# Editing a nanobody against a STAS domain protein

The target is a STAS domain-containing protein from Geodermatophilaceae: MMLSETVDLRFGVIRARGHLTAQGADLLRGTADSLRGSGHSRVVLDLGGVRAADASGLDVLRALRDDFAEDGGELVVQHLARLTAEPV

The starting binder is a nanobody (VHH): QVQLVESGGGMVQPGGSLRLSCAASGFSFEHRLMSWVRRAPGKGPEWVSYIYAGSGRALYADSVKGRFTISRDNAKNTLYLQMNSLKPEDTALYYCARGGFRYYRAHYWGQGTQVTVSS

Modelled complex:
Amino acid sequence: MMLSETVDLRFGVIRARGHLTAQGADLLRGTADSLRGSGHSRVVLDLGGVRAADASGLDVLRALRDDFAEDGGELVVQHLARLTAEPV
Amino acid sequence: QVQLVESGGGMVQPGGSLRLSCAASGFSFEHRLMSWVRRAPGKGPEWVSYIYAGSGRALYADSVKGRFTISRDNAKNTLYLQMNSLKPEDTALYYCARGGFRYYRAHYWGQGTQVTVSS
């Protein structure tokens, strides 16, 4: 039901667990923005612990990645392919 | 293609209020962070506020906190900025933008709507 995260500040890595909803994606955006503001132009978002994602959560996450790229940074999203099955 | 059309600007006395609207089309508005940016005479762009897609959480520049309120209506693909207690220094061309960070230059802007606060 909820998304939780741990952050490796040395390498700019966010490890997410739980369910990726639109609210969860907004939480991840806040963390990613904080890491970029601290000097990480490249942020890694590891979704390996995410058990389920709804279509809205995935769409917000893709928008976050696009925004990072437009701003000259990079958001590397790991294990996303496992979550892009058919929309619910 | 992506279109953003701002409206609701005008001339108002100090202490007055205005409500800006931004009609969005050509993209999935409900999934995008949206922002307001302004350009005062003789100055570069200044970020005013943004609003998250999922949570609806809003953030504001210090200069407008407590006076301005950003909101969105995802069913109508419309972004709003309620501006209260307006000051002469709020005079600017106000733009609706898709995406953005505090100092970020967005690729998708409207034409802007002029707000003039003058006695």

The site is helical and rich in acidic residues. The binder's CDR1 loop lies against target D59, V60, A63 and D67, CDR2 meets target D26 and R29, and CDR3 reaches target E70 and D71. Numbering runs sequentially along each chain, without an antibody scheme.

All structures and effects here are a model's predictions, plausible but untested by experiment. Each mutant is built on and compared with the template, the best design so far.

## H31F/H107R

This pair scores above the starting design and becomes the template. In CDR1, F31 rests on target D59 and V60 as histidine did, and its nonpolar ring may suit the valine better. In CDR3, R107 only grazes target E70, where H107 packed. Neither edit can be credited alone.

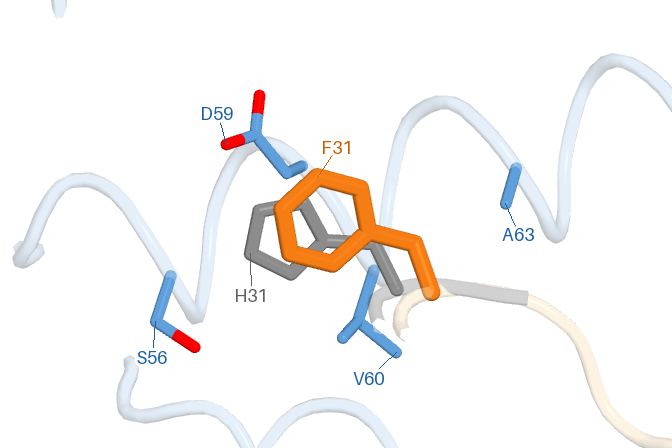
H31F near target D59 and V60, with the old side chain gray, the new one orange and target residues blue. The close-ups each come from a single predicted structure, whose polar contacts are dashed; the text goes by what most predictions agree on, which may be fewer bonds.

## R32N/G54K

The mutant is expected to be a far weaker binder, and the model cannot place it reliably. R32N removes the charge behind a CDR1 salt bridge to target D67. G54K adds a long side chain where the CDR2 backbone hydrogen-bonds to target D26. Either could be responsible.

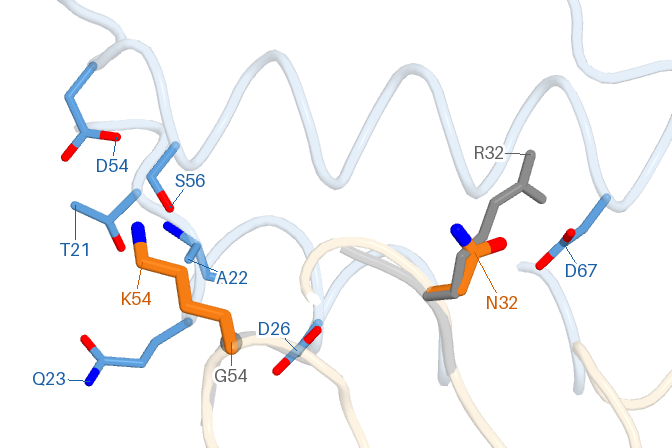
R32N/G54K laid onto the template's pose, near target D26 and D67.

## Y103D/R105N

These CDR3 edits underperform in silico. Binder position 103 trades packing on target D33 and G37 for a salt bridge to target R36, but its new negative charge sits near target D71, and repulsion may outweigh the gain. N105 touches D71 without R105's backbone hydrogen bond, and binder Y104 loses its D71 contact.

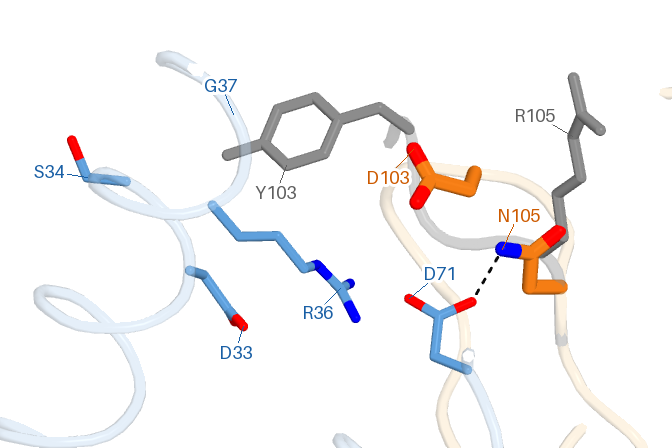
Y103D/R105N with target D33, R36, G37 and D71.

## S55K

This single edit is predicted to be severely damaging. Binder S55 hydrogen-bonds to target D26 through both backbone and side chain, whereas the lysine mutant has no dependable pose. Despite its complementary charge, lysine is probably too long to replace a close-fitting hydroxyl.

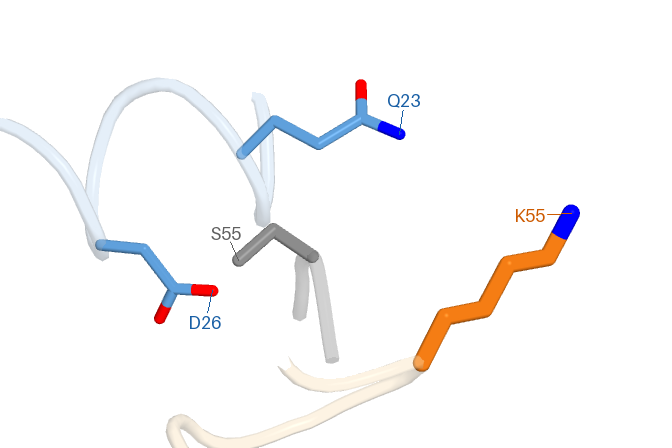
S55K laid onto the template's pose, beside target Q23 and D26.

## R32I/Y103Q/Y104R

The triple mutant scores far below the template, with no trustworthy placement. It gives up the salt bridge to target D67 and two CDR3 rings, one lying on target D33 and G37, the other on R36 and D71. The individual costs cannot be separated.

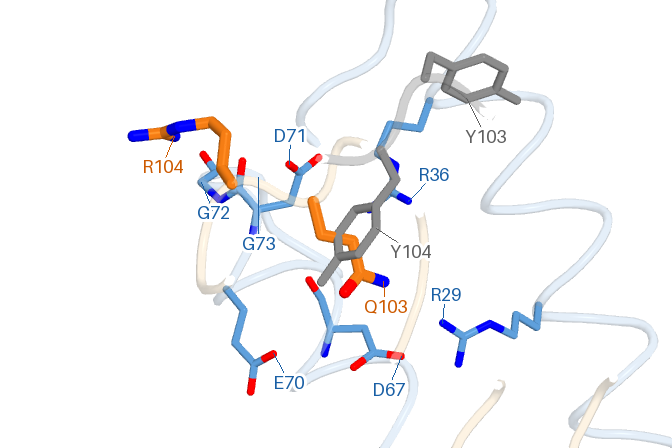
Y103Q/Y104R laid onto the template's pose, near target R36, D67 and D71.

## G54N/Y104T

Together these edits are expected to reduce affinity. N54 keeps the backbone bond to target D26 and adds contact with target A22, while T104 makes no lasting contact in place of tyrosine's with target R36 and D71. Lost packing may matter, as may extra bulk in CDR2.

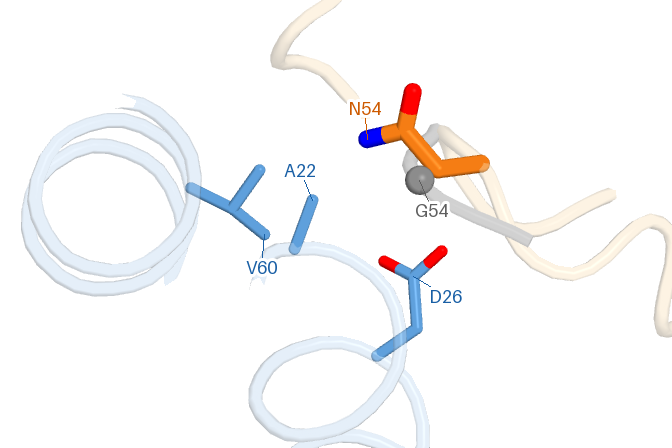
G54N with target A22, D26 and V60.

## A53E/R98G/F101Y

This combination underperforms badly in silico, and its pose is uncertain. In CDR2, A53E puts an acid where alanine brushed target D26 and V60, inviting repulsion. In CDR3, R98G deletes a salt bridge to target E70, and F101Y adds a hydroxyl to a ring that lay on target D33. The charge changes are plausible culprits on so acidic a surface.

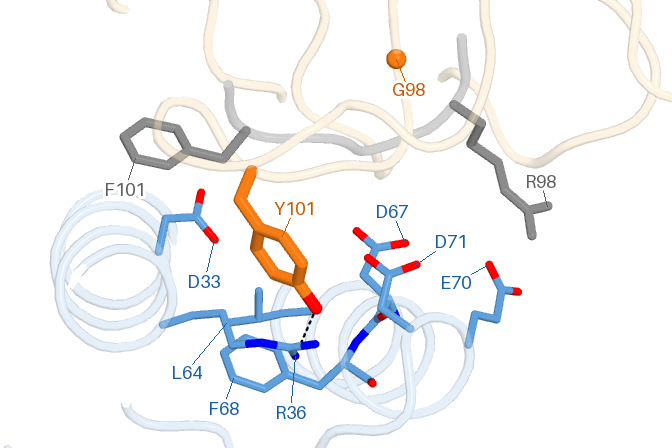
R98G and F101Y near target D33, D67 and E70.

## F31N/R105L

A large drop in affinity is expected here, and no convincing complex emerges. F31N removes the ring covering target D59 and V60. R105 bonds to target D71 through its backbone, which leucine could also do, but the lost positive charge may matter near that acid.

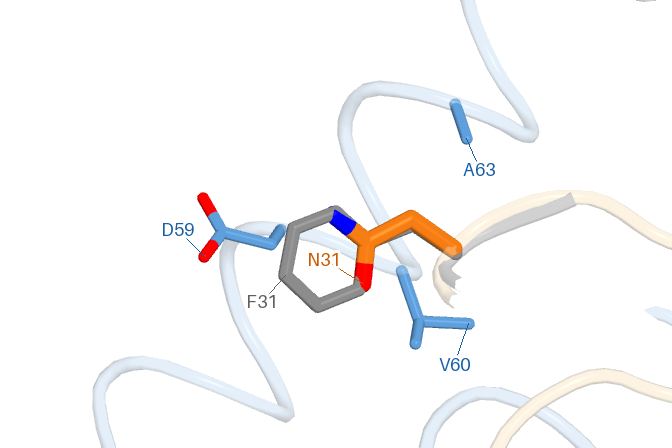
F31N laid onto the template's pose, by target D59, V60 and A63.

## G54A

Alanine is predicted to be advantageous and joins the template. Its methyl group rests on target A22 while the backbone bond to target D26 holds. Elsewhere, binder Y52 gains contact with target G30, binder A53 a backbone bond to D26, and binder Y104 a hydrogen bond to target D33. Being less flexible than glycine, alanine may steady the loop as it fills a small gap.

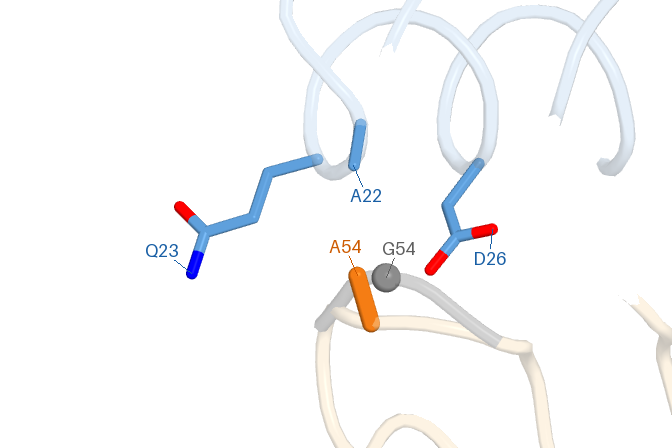
G54A with target A22, Q23 and D26.

## R32Y/S55T/F101T

This mutant outperforms the template in silico, so all three edits carry forward. Y32 stays on target A63 and exchanges the D67 salt bridge for a hydrogen bond to target D66, suggesting that the bridge is replaceable. T55 preserves serine's bonds to target D26 and adds packing on target Q23. T101 skims target D33, where F101 no longer had a stable contact.

Binder Y108 also picks up target E70, while binder A53 loses its backbone bond. Which edit drives the gain is unresolved.

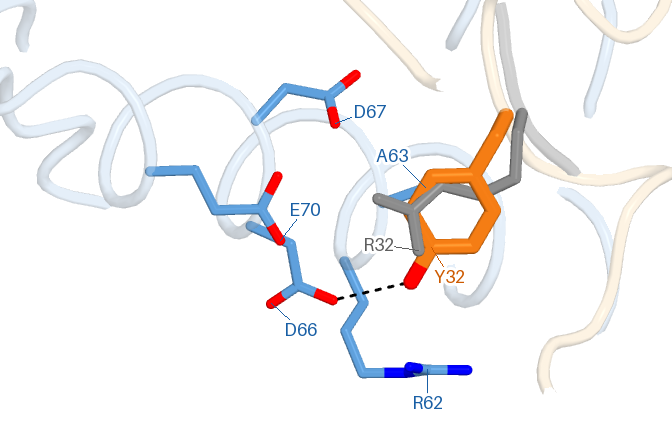
R32Y with target A63, D66 and D67.

## A53R/T55H

The pair is predicted to be highly damaging, leaving no reliable binding mode. Arginine replaces a methyl group that sat against target V60, and histidine removes the hydroxyl bonded to target D26. Both are larger and probably crowd CDR2.

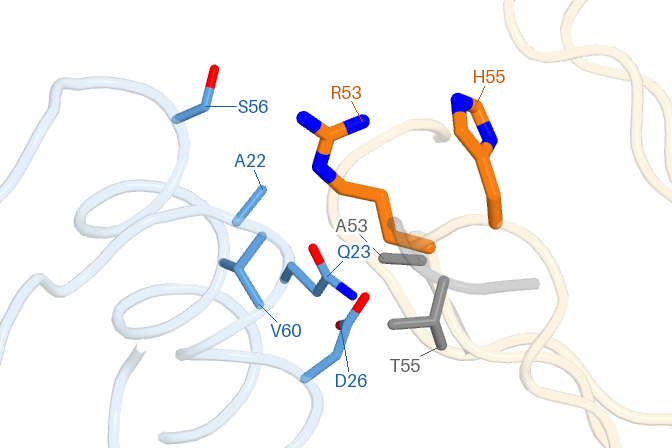
A53R/T55H laid onto the template's pose, near target Q23, D26 and V60.

## A54T/Y103L

This mutant scores far below the template. T54 retains alanine's contacts, but its binder neighbors change: A53 leaves target V60 and regains a backbone bond to target D26, while T55 loses its side-chain bond there. L103 also fails to hold tyrosine's contacts with target D33 and G37. Either loop could account for the drop.

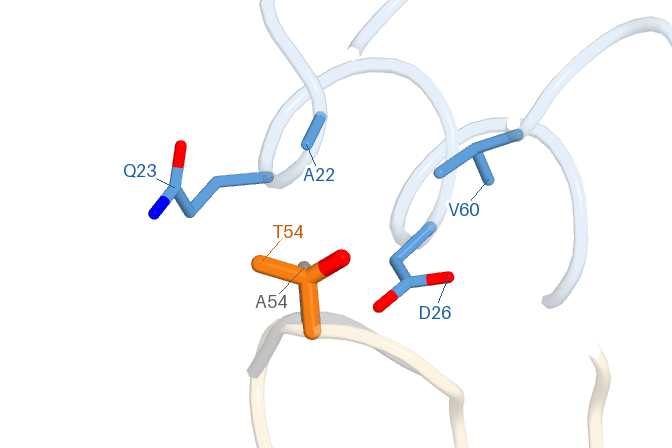
A54T with target A22, Q23, D26 and V60.

## Y104T

On its own, this edit is expected to enhance affinity, and it enters the template. Threonine keeps the packing on target R36 and D71 but gives up a hydrogen bond to target R29 and contact with target D67, so the contacts do not explain the gain. The earlier setback with G54N/Y104T may reflect N54 or the different template.

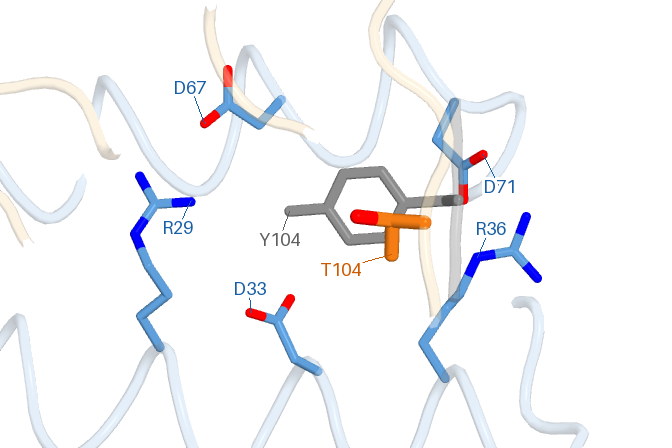
Y104T with target R29, R36, D67 and D71.

## G99K

The lysine mutant is expected to be a much weaker binder. In CDR3, G99 hardly reached target D67, whereas K99 forms a salt bridge with target D71. However, binder R105 loses its backbone bond to that same residue. The loop may need glycine's small size or flexibility more than another ion pair.

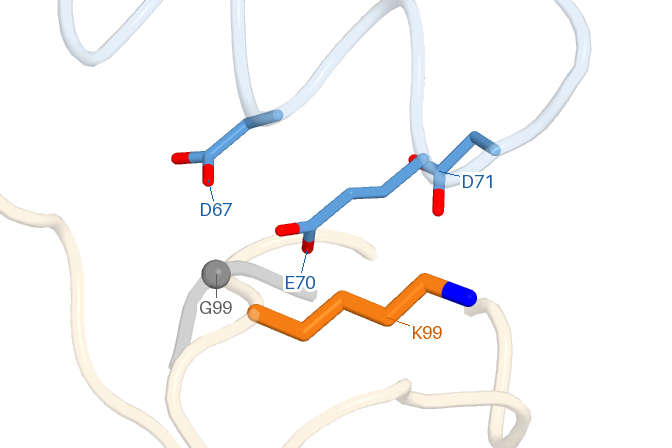
G99K with target D67, E70 and D71.

## Y32D/T101V/R105L

These edits underperform by a wide margin in silico, with no settled pose. Y32D replaces a hydrogen-bonding ring with a negative charge near target D66 and D67, which likely repel it. T101V removes a hydroxyl near target D33, and R105L a positive charge near target D71.

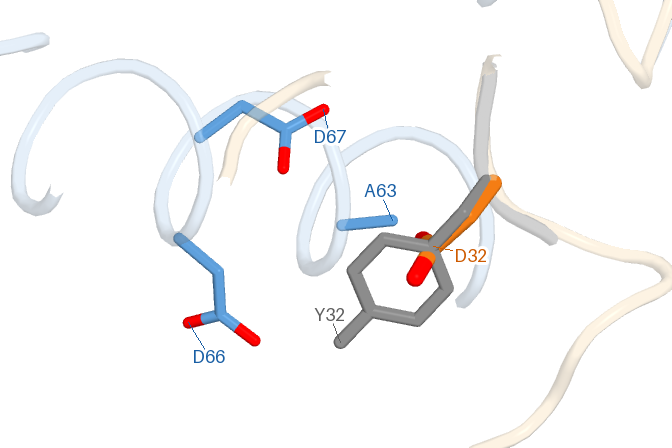
Y32D laid onto the template's pose, near target A63, D66 and D67.

## Y52A

This CDR2 truncation is predicted to be tolerated, scoring about level, and the template keeps Y52. Alanine still touches target D26 but loses target R29 and G30. A new hydrogen bond from binder T101 to target D33 may compensate.

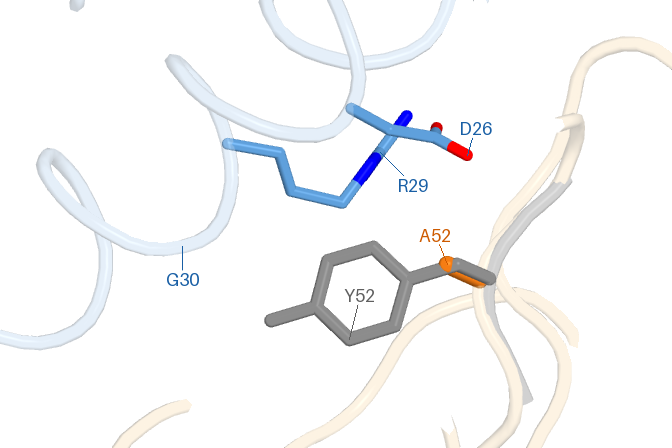
Y52A with target D26, R29 and G30.

## The final design

The best design carries H31F/R32Y/G54A/S55T/F101T/Y104T/H107R and scores far above the start.

Its sequence is: QVQLVESGGGMVQPGGSLRLSCAASGFSFEFYLMSWVRRAPGKGPEWVSYIYAATGRALYADSVKGRFTISRDNAKNTLYLQMNSLKPEDTALYYCARGGTRYTRARYWGQGTQVTVSS

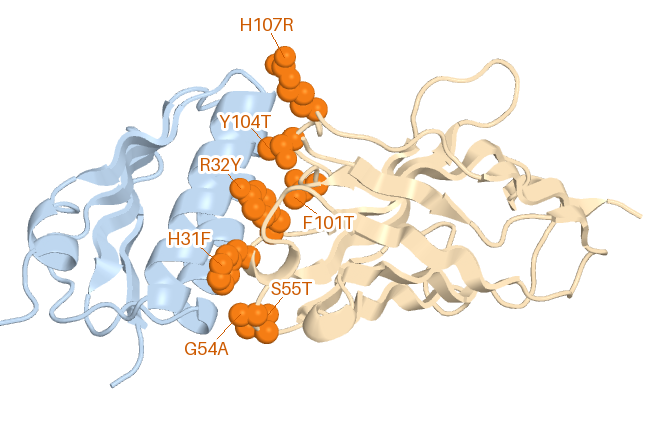
The final complex, with the target pale blue, the binder pale orange and side chains that differ from the start as orange spheres.

## What this target wants

The predictions favor a compact CDR2 around target D26: alanine at binder positions 53 and 54, and a small hydroxyl-bearing residue at 55. The ring at 52 appears optional. In CDR1, they favor aromatic side chains, with F31 over target V60 and Y32 reaching target D66, though neither is tested alone.

In CDR3, the preferred arrangement has R98 paired with target E70, glycine at 99, Y103 against target D33, S34 and G37, a small T104 on target R36 and D71, and the R105 backbone bonded to D71. Of these, only positions 99 and 104 are probed singly.

The predictions disfavor lysine at binder positions 55 and 99. Combined edits also argue against bulk at 53 and 54, and against new acids at 32, 53 or 103. Even on this acidic site, shape and existing hydrogen bonds seem to count for more than added positive charge.